The target is an archaeal proteasome assembly chaperone family protein from Thermoproteota.

Target sequence: MSYRPIYEEEYDGLVYLEYKQVRVEKPSFMILGLPDAGLVGVIASTHLVRTLGMEEYGGIDSPKLMPPIAVINKGAPRPPLRLFHKDNIIVLVAETAIPPAAINTLSEFIIEYARRMSIDYLVSIVGLAAPNRLEIEKPSVYWLASSDEAKSLAEKLGVKMMNDGYLVGPYALVLKEAVRKRVNNLILLAEAFMDFPDPEAAAAVLQVLSKAIGKEVDVKKLLEEAEMIRLRMKELMKQTRQALSEMRRGYEYQPPLLYT

Starting nanobody, numbered sequentially along the chain: QVQLVESGGGLVQAGGSLRLSCAASGYTDSLKIVGWFRQAPGKEREGVAAMFDFSGGTLYADSVKGRFTISRDKGKNTVYLQMDSLKPEDTATYYCAAGTSSSLLSGFSHWGQGTQVTVSS

The predicted pose of the binder on its target:
């Protein structure tokens, strides 16, 4: 009951909602917690919102493109994609899987929104599916960048660039659109399970993200709650696997046809 | 203080089944994750299956999904690996393993001695 939209906007079948106006301080970061391998982005962004005490200010819905699901939070209905803000940081957190039909439009909207808000760095948190994840005790983190500015930030983080491969899903389209529209997109990828929630991979990315945004993010509680997170994320993981299965077709494990 | 002992290995024809058992003794209430690993001669040890205690979540290597099933009987302090539709590529020494943390960062701290599985063509 505490949130009524003060602004609505339709974007090609999406509905953007604001409950209050926010001013993002500089240097500004927008963090994406979209569902993919291991739900690394969702788990990491949810923990970030909690740890920083961020406030919800809006969200994204689609009556035509999203499933008929209302997220209920403290008795109030929320959109399936929720926006949080504090100081110089915005976080977008998905509560549901992204249907394939919505992926293009959502990716375009995210870039348009980042430009509108003059976001200095758009940060994608991605699970990098690893067939041997069970043998990996400490998941490695890699980066990709859409621009020299994003690369310069990434080079300070002490992790390696992802050289060759494929990205599949909404983060791939966000990266491609960011290049075209000159948005600084930094992608952080942690080795993860493909089809099983991975709080340990999320913790690994959060430690790298903490350096990128210059704010302490304690992962101890995230790791202590890992099993509860796996229970809570079970249905989202199933829906995410179903939404992405045809698009992946094994591309994520293969090198490109041409090498540099 | 936790001890793990595997049994149930042997020789089986391709397409056959085996059920491995892992008897656990000692401070078994401390075990938060259990699993099976295997190692073929000349290859690195690889994870086969794991089960988390609290969530009951299970994981499988891609090469065994749909054919192998991990389970646990806490009353008997026993972990099982049901192996169906066996292939010659499944030939390996199979190890039971367990850890005292549900975090994979802590790894598997307790290991059995292994049981041989040989799948003939």
């Amino acid at each position: 009951m505490s949130y009524r939209p003060i602004y609505e906007e339709e974007y090609d079948g999406l509905v953007y909602l604001e409950y209050k106006q926010v001013r993002v301080e500089k240097p500004s970061f927008m963090i994406l917690g979209l569902p993919d391998a291991g739900l690394v982005g969702v788990i990491a962004s949810t923990h970030l919102v909690r740890t920083l005490g961020m406030e919800e200010y809006g969200g994204i819905d689609s009556p035509k493109l999203m499933p008929p699901i209302a997220v209920i939070n403290k008795g109030a209905p929320r959109p399936p994609l929720r926006l949080f803000h504090k100081d110089n940081i915005i976080v977008l957190v998905a509560e549901t899987a992204i249907p394939p039909a919505a992926i293009n439009t959502l990716s375009e909207f995210i870039i348009e929104y980042a430009r509108r808000m003059s976001i200095d760095y758009l940060v994608s948190i991605v699970g990098l599916a690893a067939p041997n994840r069970l043998e990996i005790e400490k998941p490695s983190v890699y980066w990709l960048a859409s621009s020299d500015e994003a690369k310069s930030l990434a080079e300070k983080l002490g992790v390696k660039m992802m050289n060759d491969g494929y990205l599949v899903g909404p983060y791939a389209l966000v990266l491609k659109e960011a290049v075209r529209k000159r948005v600084n997109n930094l992608i952080l990828l942690a080795e993860a399970f493909m089809d099983f929630p991975d709080p340990e991979a999320a913790a690994a990315v959060l430690q790298v993200l903490s350096k990128a945004i210059g704010k302490e993010v304690d992962v101890k509680k995230l790791l202590e709650e890992a099993e509860m997170i796996r229970l809570r994320m079970k249905e989202l993981m199933k829906q995410t696997r179903q939404a992405l299965s045809e698009m992946r077709r094994g591309y994520e494990y293969q090198p490109p046809l041409l090498y540099t | 203080q936790v001890q793990l002992v595997e049994s149930g290995g042997g020789l089986v024809q391709a397409g056959g089944s085996l059920r491995l058992s892992c008897a656990a003794s000692g401070y078994t209430d401390s075990l938060k994750i259990v699993g099976w690993f295997r190692q073929a001669p000349g290859k690195e040890r690889e994870g086969v299956a794991a089960m988390f205690d609290f969530s009951g979540g299970t994981l499988y290597a891609d090469s065994v999904k749909g054919r192998f099933t991990i389970s646990r009987d806490k009353g008997k302090n026993t972990v099982y690996l049901q192996m169906d539709s066996l292939k010659p590529e499944d030939t390996a020494t199979y190890y039971c393993a367990a850890g005292t943390s549900s975090s994979l960062l802590s790894g598997f701290s307790h290991w059995g001695q292994g049981t041989q599985v040989t799948v003939s063509s």

Every structure and every statement about binding here comes from computation, with nothing measured at the bench.

The first mutant is G57S, in the nanobody's CDR2, where Gly57 only grazes the target's Phe196. Computed binding is essentially unchanged. The new serine does rest against the Phe196 ring, but a small polar side chain probably gains little from a hydrophobic surface. The starting design remains the parent, the best design so far and the one on which the next mutation is made.

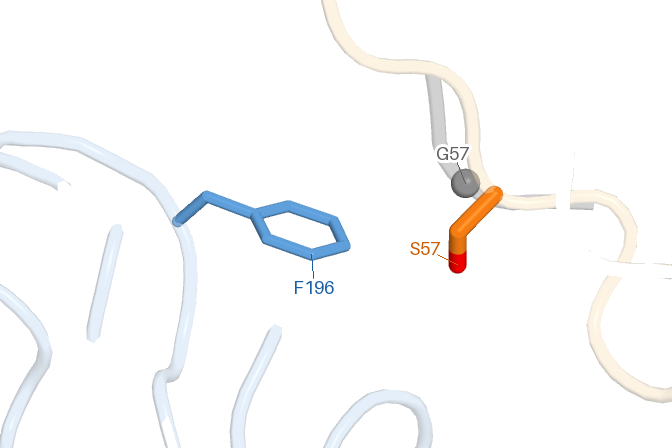
G57S beside the target's Phe196, with the old side chain in gray, the new one in orange and target residues in blue. Throughout, dashed lines are the polar contacts of just the one model drawn; the text goes by what most predictions agree on, which may be fewer bonds.

A50F puts an aromatic ring at another CDR2 position, where the methyl group of Ala50 sits against the target's Leu134. The mutation is predicted to diminish binding sharply, and the complex no longer has a reliable modelled arrangement. Both side chains are hydrophobic, so size is the likely problem: a space that alanine already fills may have no room for a ring. Ala50 stays.

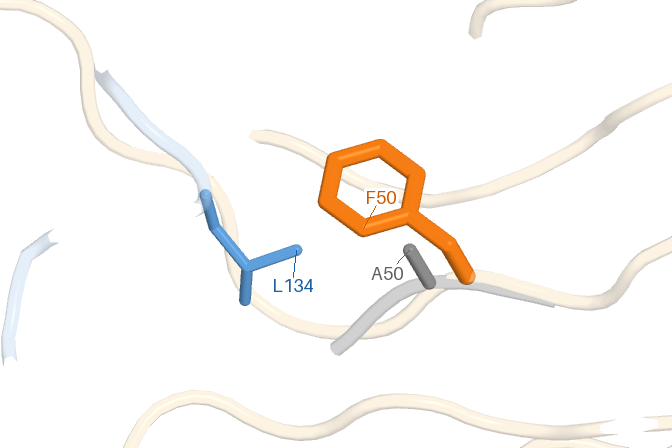
Position 50 in A50F, shown with the target's Leu134.

Next comes S55M. In the parent, Ser55 of CDR2 hydrogen-bonds to the target's Glu227 through both its backbone and its side chain, and lies against Leu231 on the same helix. Computed binding goes down steeply. The mutant cannot be placed on the target with confidence, so its contacts are unknown. Methionine might seem a good partner for Leu231, but it has no hydroxyl to offer the glutamate, and its length may crowd the helix. The serine is kept.

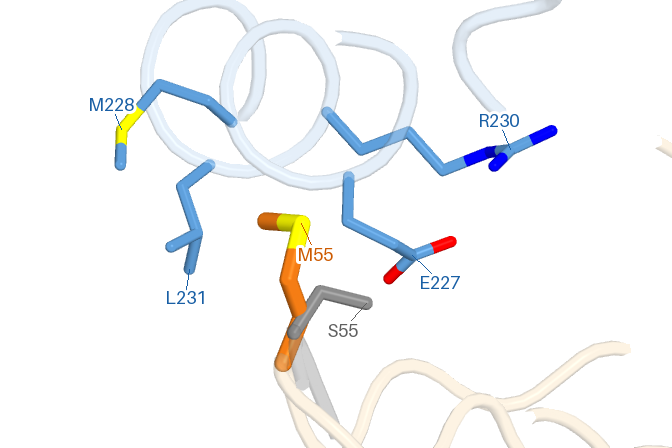
S55M superimposed on the parent's pose, near the target's Glu227, Met228, Arg230 and Leu231.

Leu59, also in CDR2, nestles against Phe193 and Phe196, which belong to a target loop. L59H swaps it for histidine. This mutant underperforms in silico by a wide margin, with no trustworthy binding geometry. Histidine can stack with aromatic rings, but its nitrogens need hydrogen-bond partners when buried, and phenylalanines are poor at supplying them. This patch seems to prefer a nonpolar side chain, and Leu59 is retained.

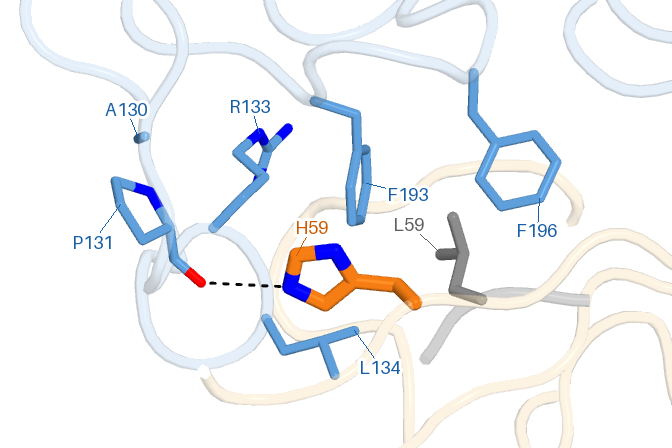
L59H among the target's Ala130, Pro131, Arg133, Leu134, Phe193 and Phe196.

G99T adds a branched side chain near the start of CDR3, where Gly99 has no consistent contact with the target. The change is predicted to boost binding greatly. Thr99 makes no consistent contact either, but the interface shifts around it: the nanobody's framework residue Phe37 now meets the target's Leu134, while its Ser102 eases off Glu227. These contacts do not readily explain so large a gain. One possibility is that threonine, with much less backbone freedom than glycine, holds CDR3 in a favorable shape. G99T becomes the parent.

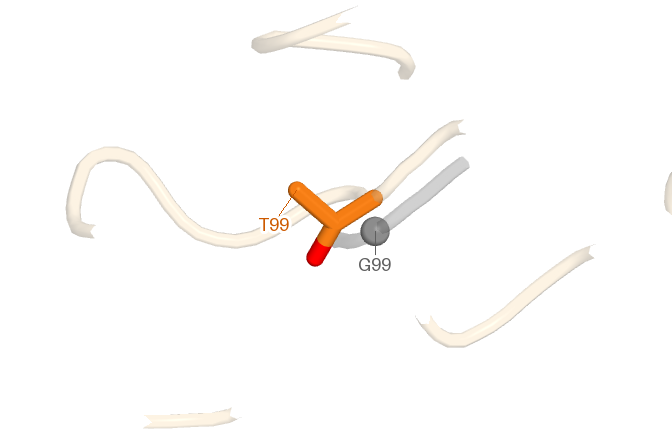
G99T, with no target residue close enough to be drawn.

Further along CDR3, S103N replaces a serine that leans on the target's Glu200. Computed binding goes up. Asn103 keeps the Glu200 contact and also reaches the target's Leu223, packing against it and hydrogen-bonding to its backbone. The longer amide side chain probably spans a gap that serine could not, tying the loop to that helix. The mutation joins G99T in the new parent.

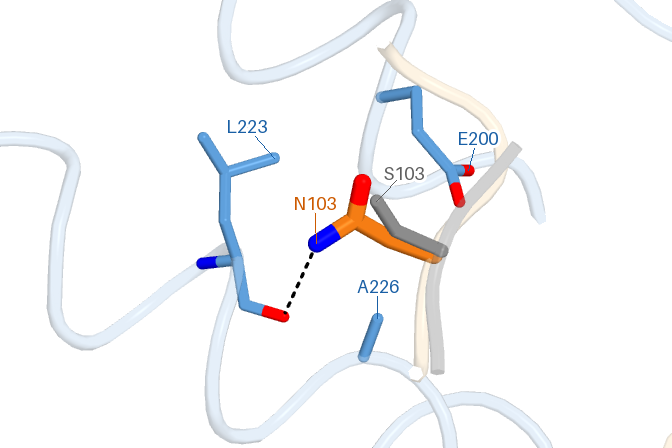
S103N with the target's Glu200, Leu223 and Ala226.

In this parent, Phe108 of CDR3 presses against the target's Leu134, and F108L exchanges the ring for a shorter aliphatic group. The mutation is predicted to destabilize the complex. Leu108 has no lasting contact with the target, which suggests that being hydrophobic is not enough without the reach of phenylalanine. Compare position 50, which faces the same leucine but appears to need a small residue. Phe108 is kept.

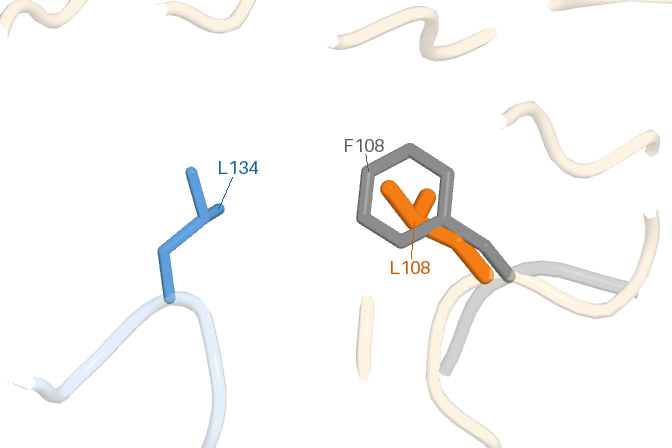
F108L next to the target's Leu134.

S106K introduces a positive charge in CDR3, at a serine that just brushes the target's Glu137. The mutant performs about as well as the parent in silico. Lys106 is as loosely associated with the glutamate as serine was, and no salt bridge appears. A flexible lysine at the edge of an interface may simply stay in water, so a nearby opposite charge is no guarantee of a gain. The parent is unchanged.

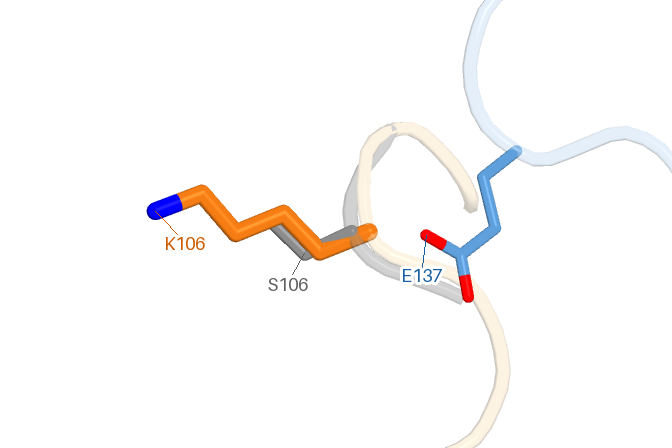
S106K and the target's Glu137.

S102G removes the side chain of a CDR3 residue that skims the target helix at Leu223, Glu224, Ala226, Glu227 and Arg230. Predicted binding holds level. Gly102 remains in faint contact with Ala226, Glu227 and Arg230. The serine side chain apparently contributes little despite its many neighbors, but removing it brings no advantage, so the mutation is not carried forward.

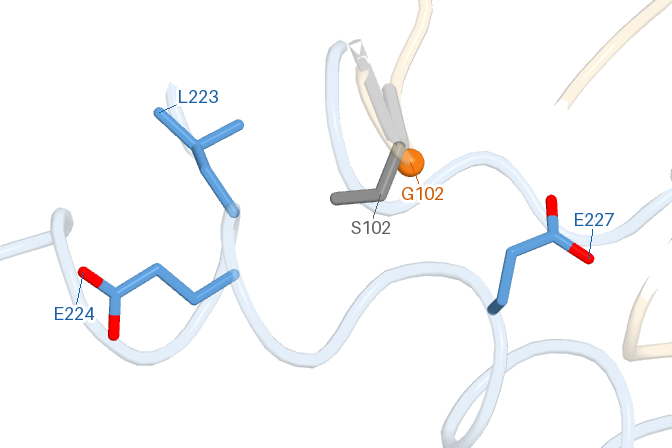
S102G alongside the target's Leu223, Glu224 and Glu227.

L105A trims a CDR3 leucine that, in the current parent, makes only glancing contact with the target's Glu137, Lys138, Glu200 and Leu223. The mutant outperforms the parent in silico. Ala105 sits snugly against Leu223, while the neighboring nanobody residue Leu104 lets go of the target's Phe193. A bulky hydrophobic group was probably ill suited to these largely charged surroundings, and a methyl group may let the loop settle closer to the helix. The parent now carries G99T, S103N and L105A.

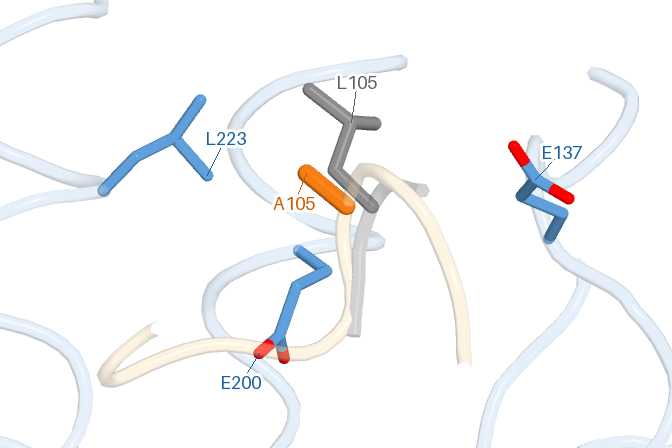
L105A with the target's Glu137, Glu200 and Leu223.

Back in CDR2, F52V alters a ring that lies against the target's Phe196, Glu227 and Arg230, linking the aromatic loop to the helix. A large fall in computed binding follows, and the prediction gives no dependable placement for the nanobody. Valine is probably too short to touch both surfaces, and it lacks the flat face that suits a neighboring phenylalanine or arginine. Phe52 stays.

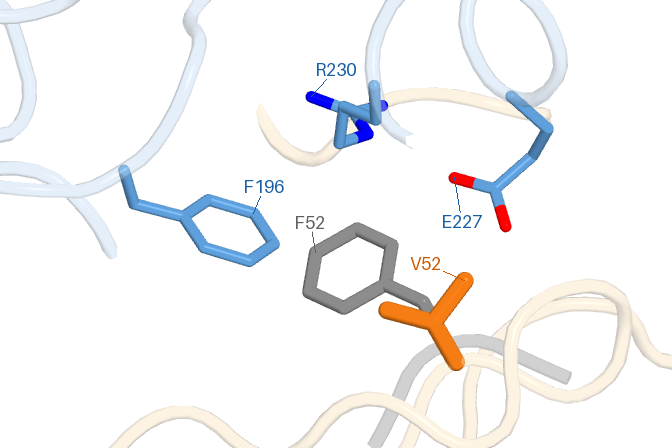
F52V overlaid on the parent's pose, with the target's Phe196, Glu227 and Arg230.

G107D places an aspartate in CDR3, where Gly107 lightly touches the target's Glu137. It is predicted to destabilize the complex severely, leaving the binding arrangement uncertain. Repulsion between the two carboxylates is a plausible cause. The loop may also need glycine's small size or unusual backbone angles, and this mutant cannot separate those explanations. The glycine is retained.

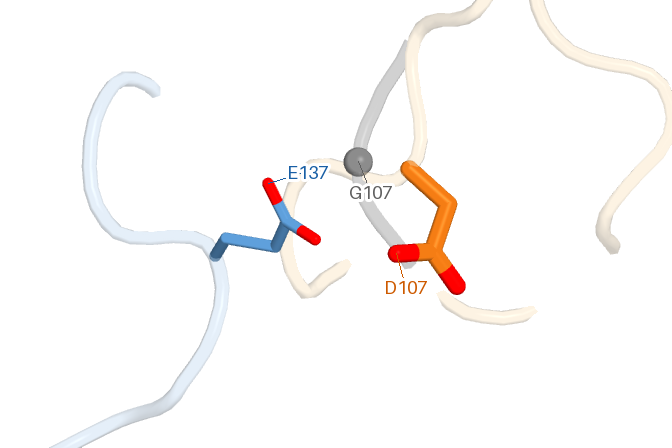
G107D near the target's Glu137, with the mutant laid onto the parent's pose.

L104I moves the branch point of a CDR3 side chain. Leu104 rests on the target's Glu200 and hydrogen-bonds to it through its own backbone. Computed binding goes down. Ile104 keeps both interactions and adds contact with Phe193, and the nanobody's Ser55 packs more closely on Glu227, but Ala105 comes away from Leu223. Branching next to the backbone may nudge the loop off that leucine, although the contacts alone do not settle the matter. Extra contacts need not make a better design, and Leu104 is kept.

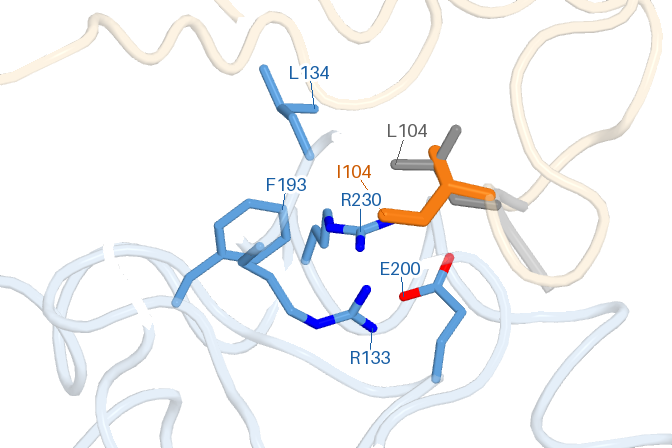
L104I amid the target's Arg133, Leu134, Phe193, Glu200 and Arg230.

A105P changes the CDR3 alanine that sits against the target's Leu223. The mutation is predicted to diminish binding substantially. Pro105 contacts Glu200 instead, the side chain of the nanobody's Leu104 moves from Glu200 to Phe193, and both Phe37 and Phe108 lose their hold on the target's Leu134. Proline's ring restricts the backbone and probably reshapes the loop, with effects well beyond the mutated site. Since alanine does better than both leucine and proline, this position seems to need a small side chain on an ordinary backbone. The parent keeps Ala105.

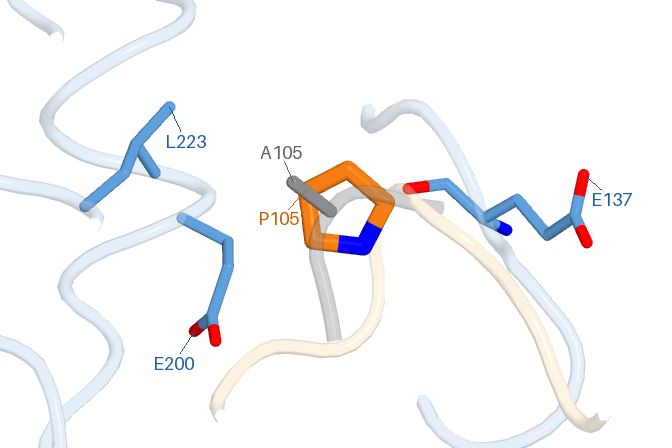
A105P shown with the target's Glu137, Glu200 and Leu223.

N103P replaces the CDR3 asparagine that contacts the target's Glu200 and Leu223 and hydrogen-bonds to the Leu223 backbone. The mutant falls far short of the parent in silico. Pro103 only brushes Leu223, and the hydrogen bond is gone. The nanobody's Ala105 also separates from Leu223, as does Phe108 from Leu134. Proline cannot donate a hydrogen bond and likely distorts the loop too, which fits the advantage of asparagine over serine at this position. Asn103 stays.

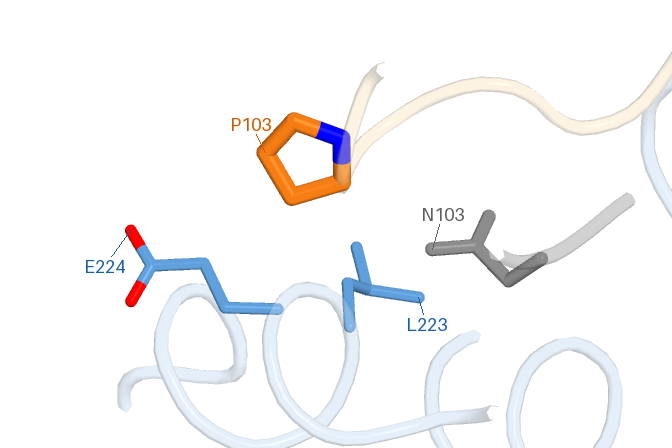
N103P with the target's Leu223 and Glu224, with the parent laid onto the mutant's pose.

The best design overall combines G99T, S103N and L105A. It is predicted to bind far better than the starting nanobody, and its interface is modelled with confidence.

Final sequence: QVQLVESGGGLVQAGGSLRLSCAASGYTDSLKIVGWFRQAPGKEREGVAAMFDFSGGTLYADSVKGRFTISRDKGKNTVYLQMDSLKPEDTATYYCAATTSSNLASGFSHWGQGTQVTVSS

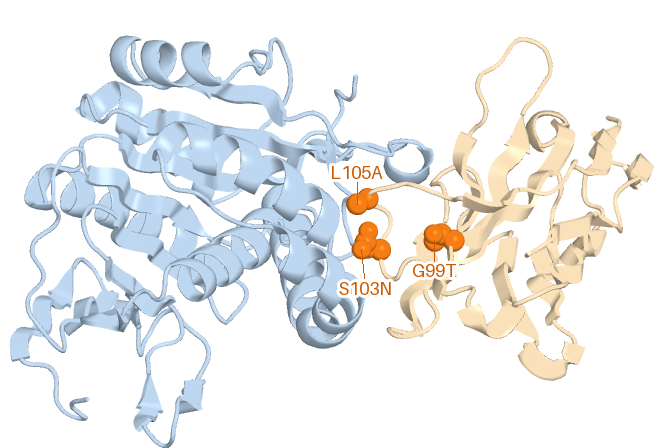
The final complex, with the target in pale blue, the nanobody in pale orange and the side chains that differ from the start as orange spheres.

On this target, the predictions favor close-fitting hydrophobic side chains supported by well-placed hydrogen bonds. The target's Leu134 is best met by a small residue at nanobody position 50 and the longer reach of Phe108, with Phe37 alongside. Its Phe193 and Phe196 suit the nonpolar Leu59, while the ring of Phe52 links Phe196 to Glu227 and Arg230. That helix also takes a small hydrogen-bonding residue, Ser55. The nanobody's Phe54 against Glu227 and Met228, and its Gly47 backbone bond to Glu135, persist from the start but were not tested.

In CDR3, the predictions favor threonine at 99, probably for loop shape, an amide at 103 to reach the target's Leu223 backbone, leucine at 104 against Glu200, and alanine at 105 against Leu223. Positions 57, 102 and 106 tolerate the changes tried without benefiting. The predictions argue against bulk at 50, 55 or 105, smaller residues at 52 or 108, a polar ring at 59, isoleucine at 104, proline at 103 or 105, and an acidic residue at 107 beside the target's Glu137.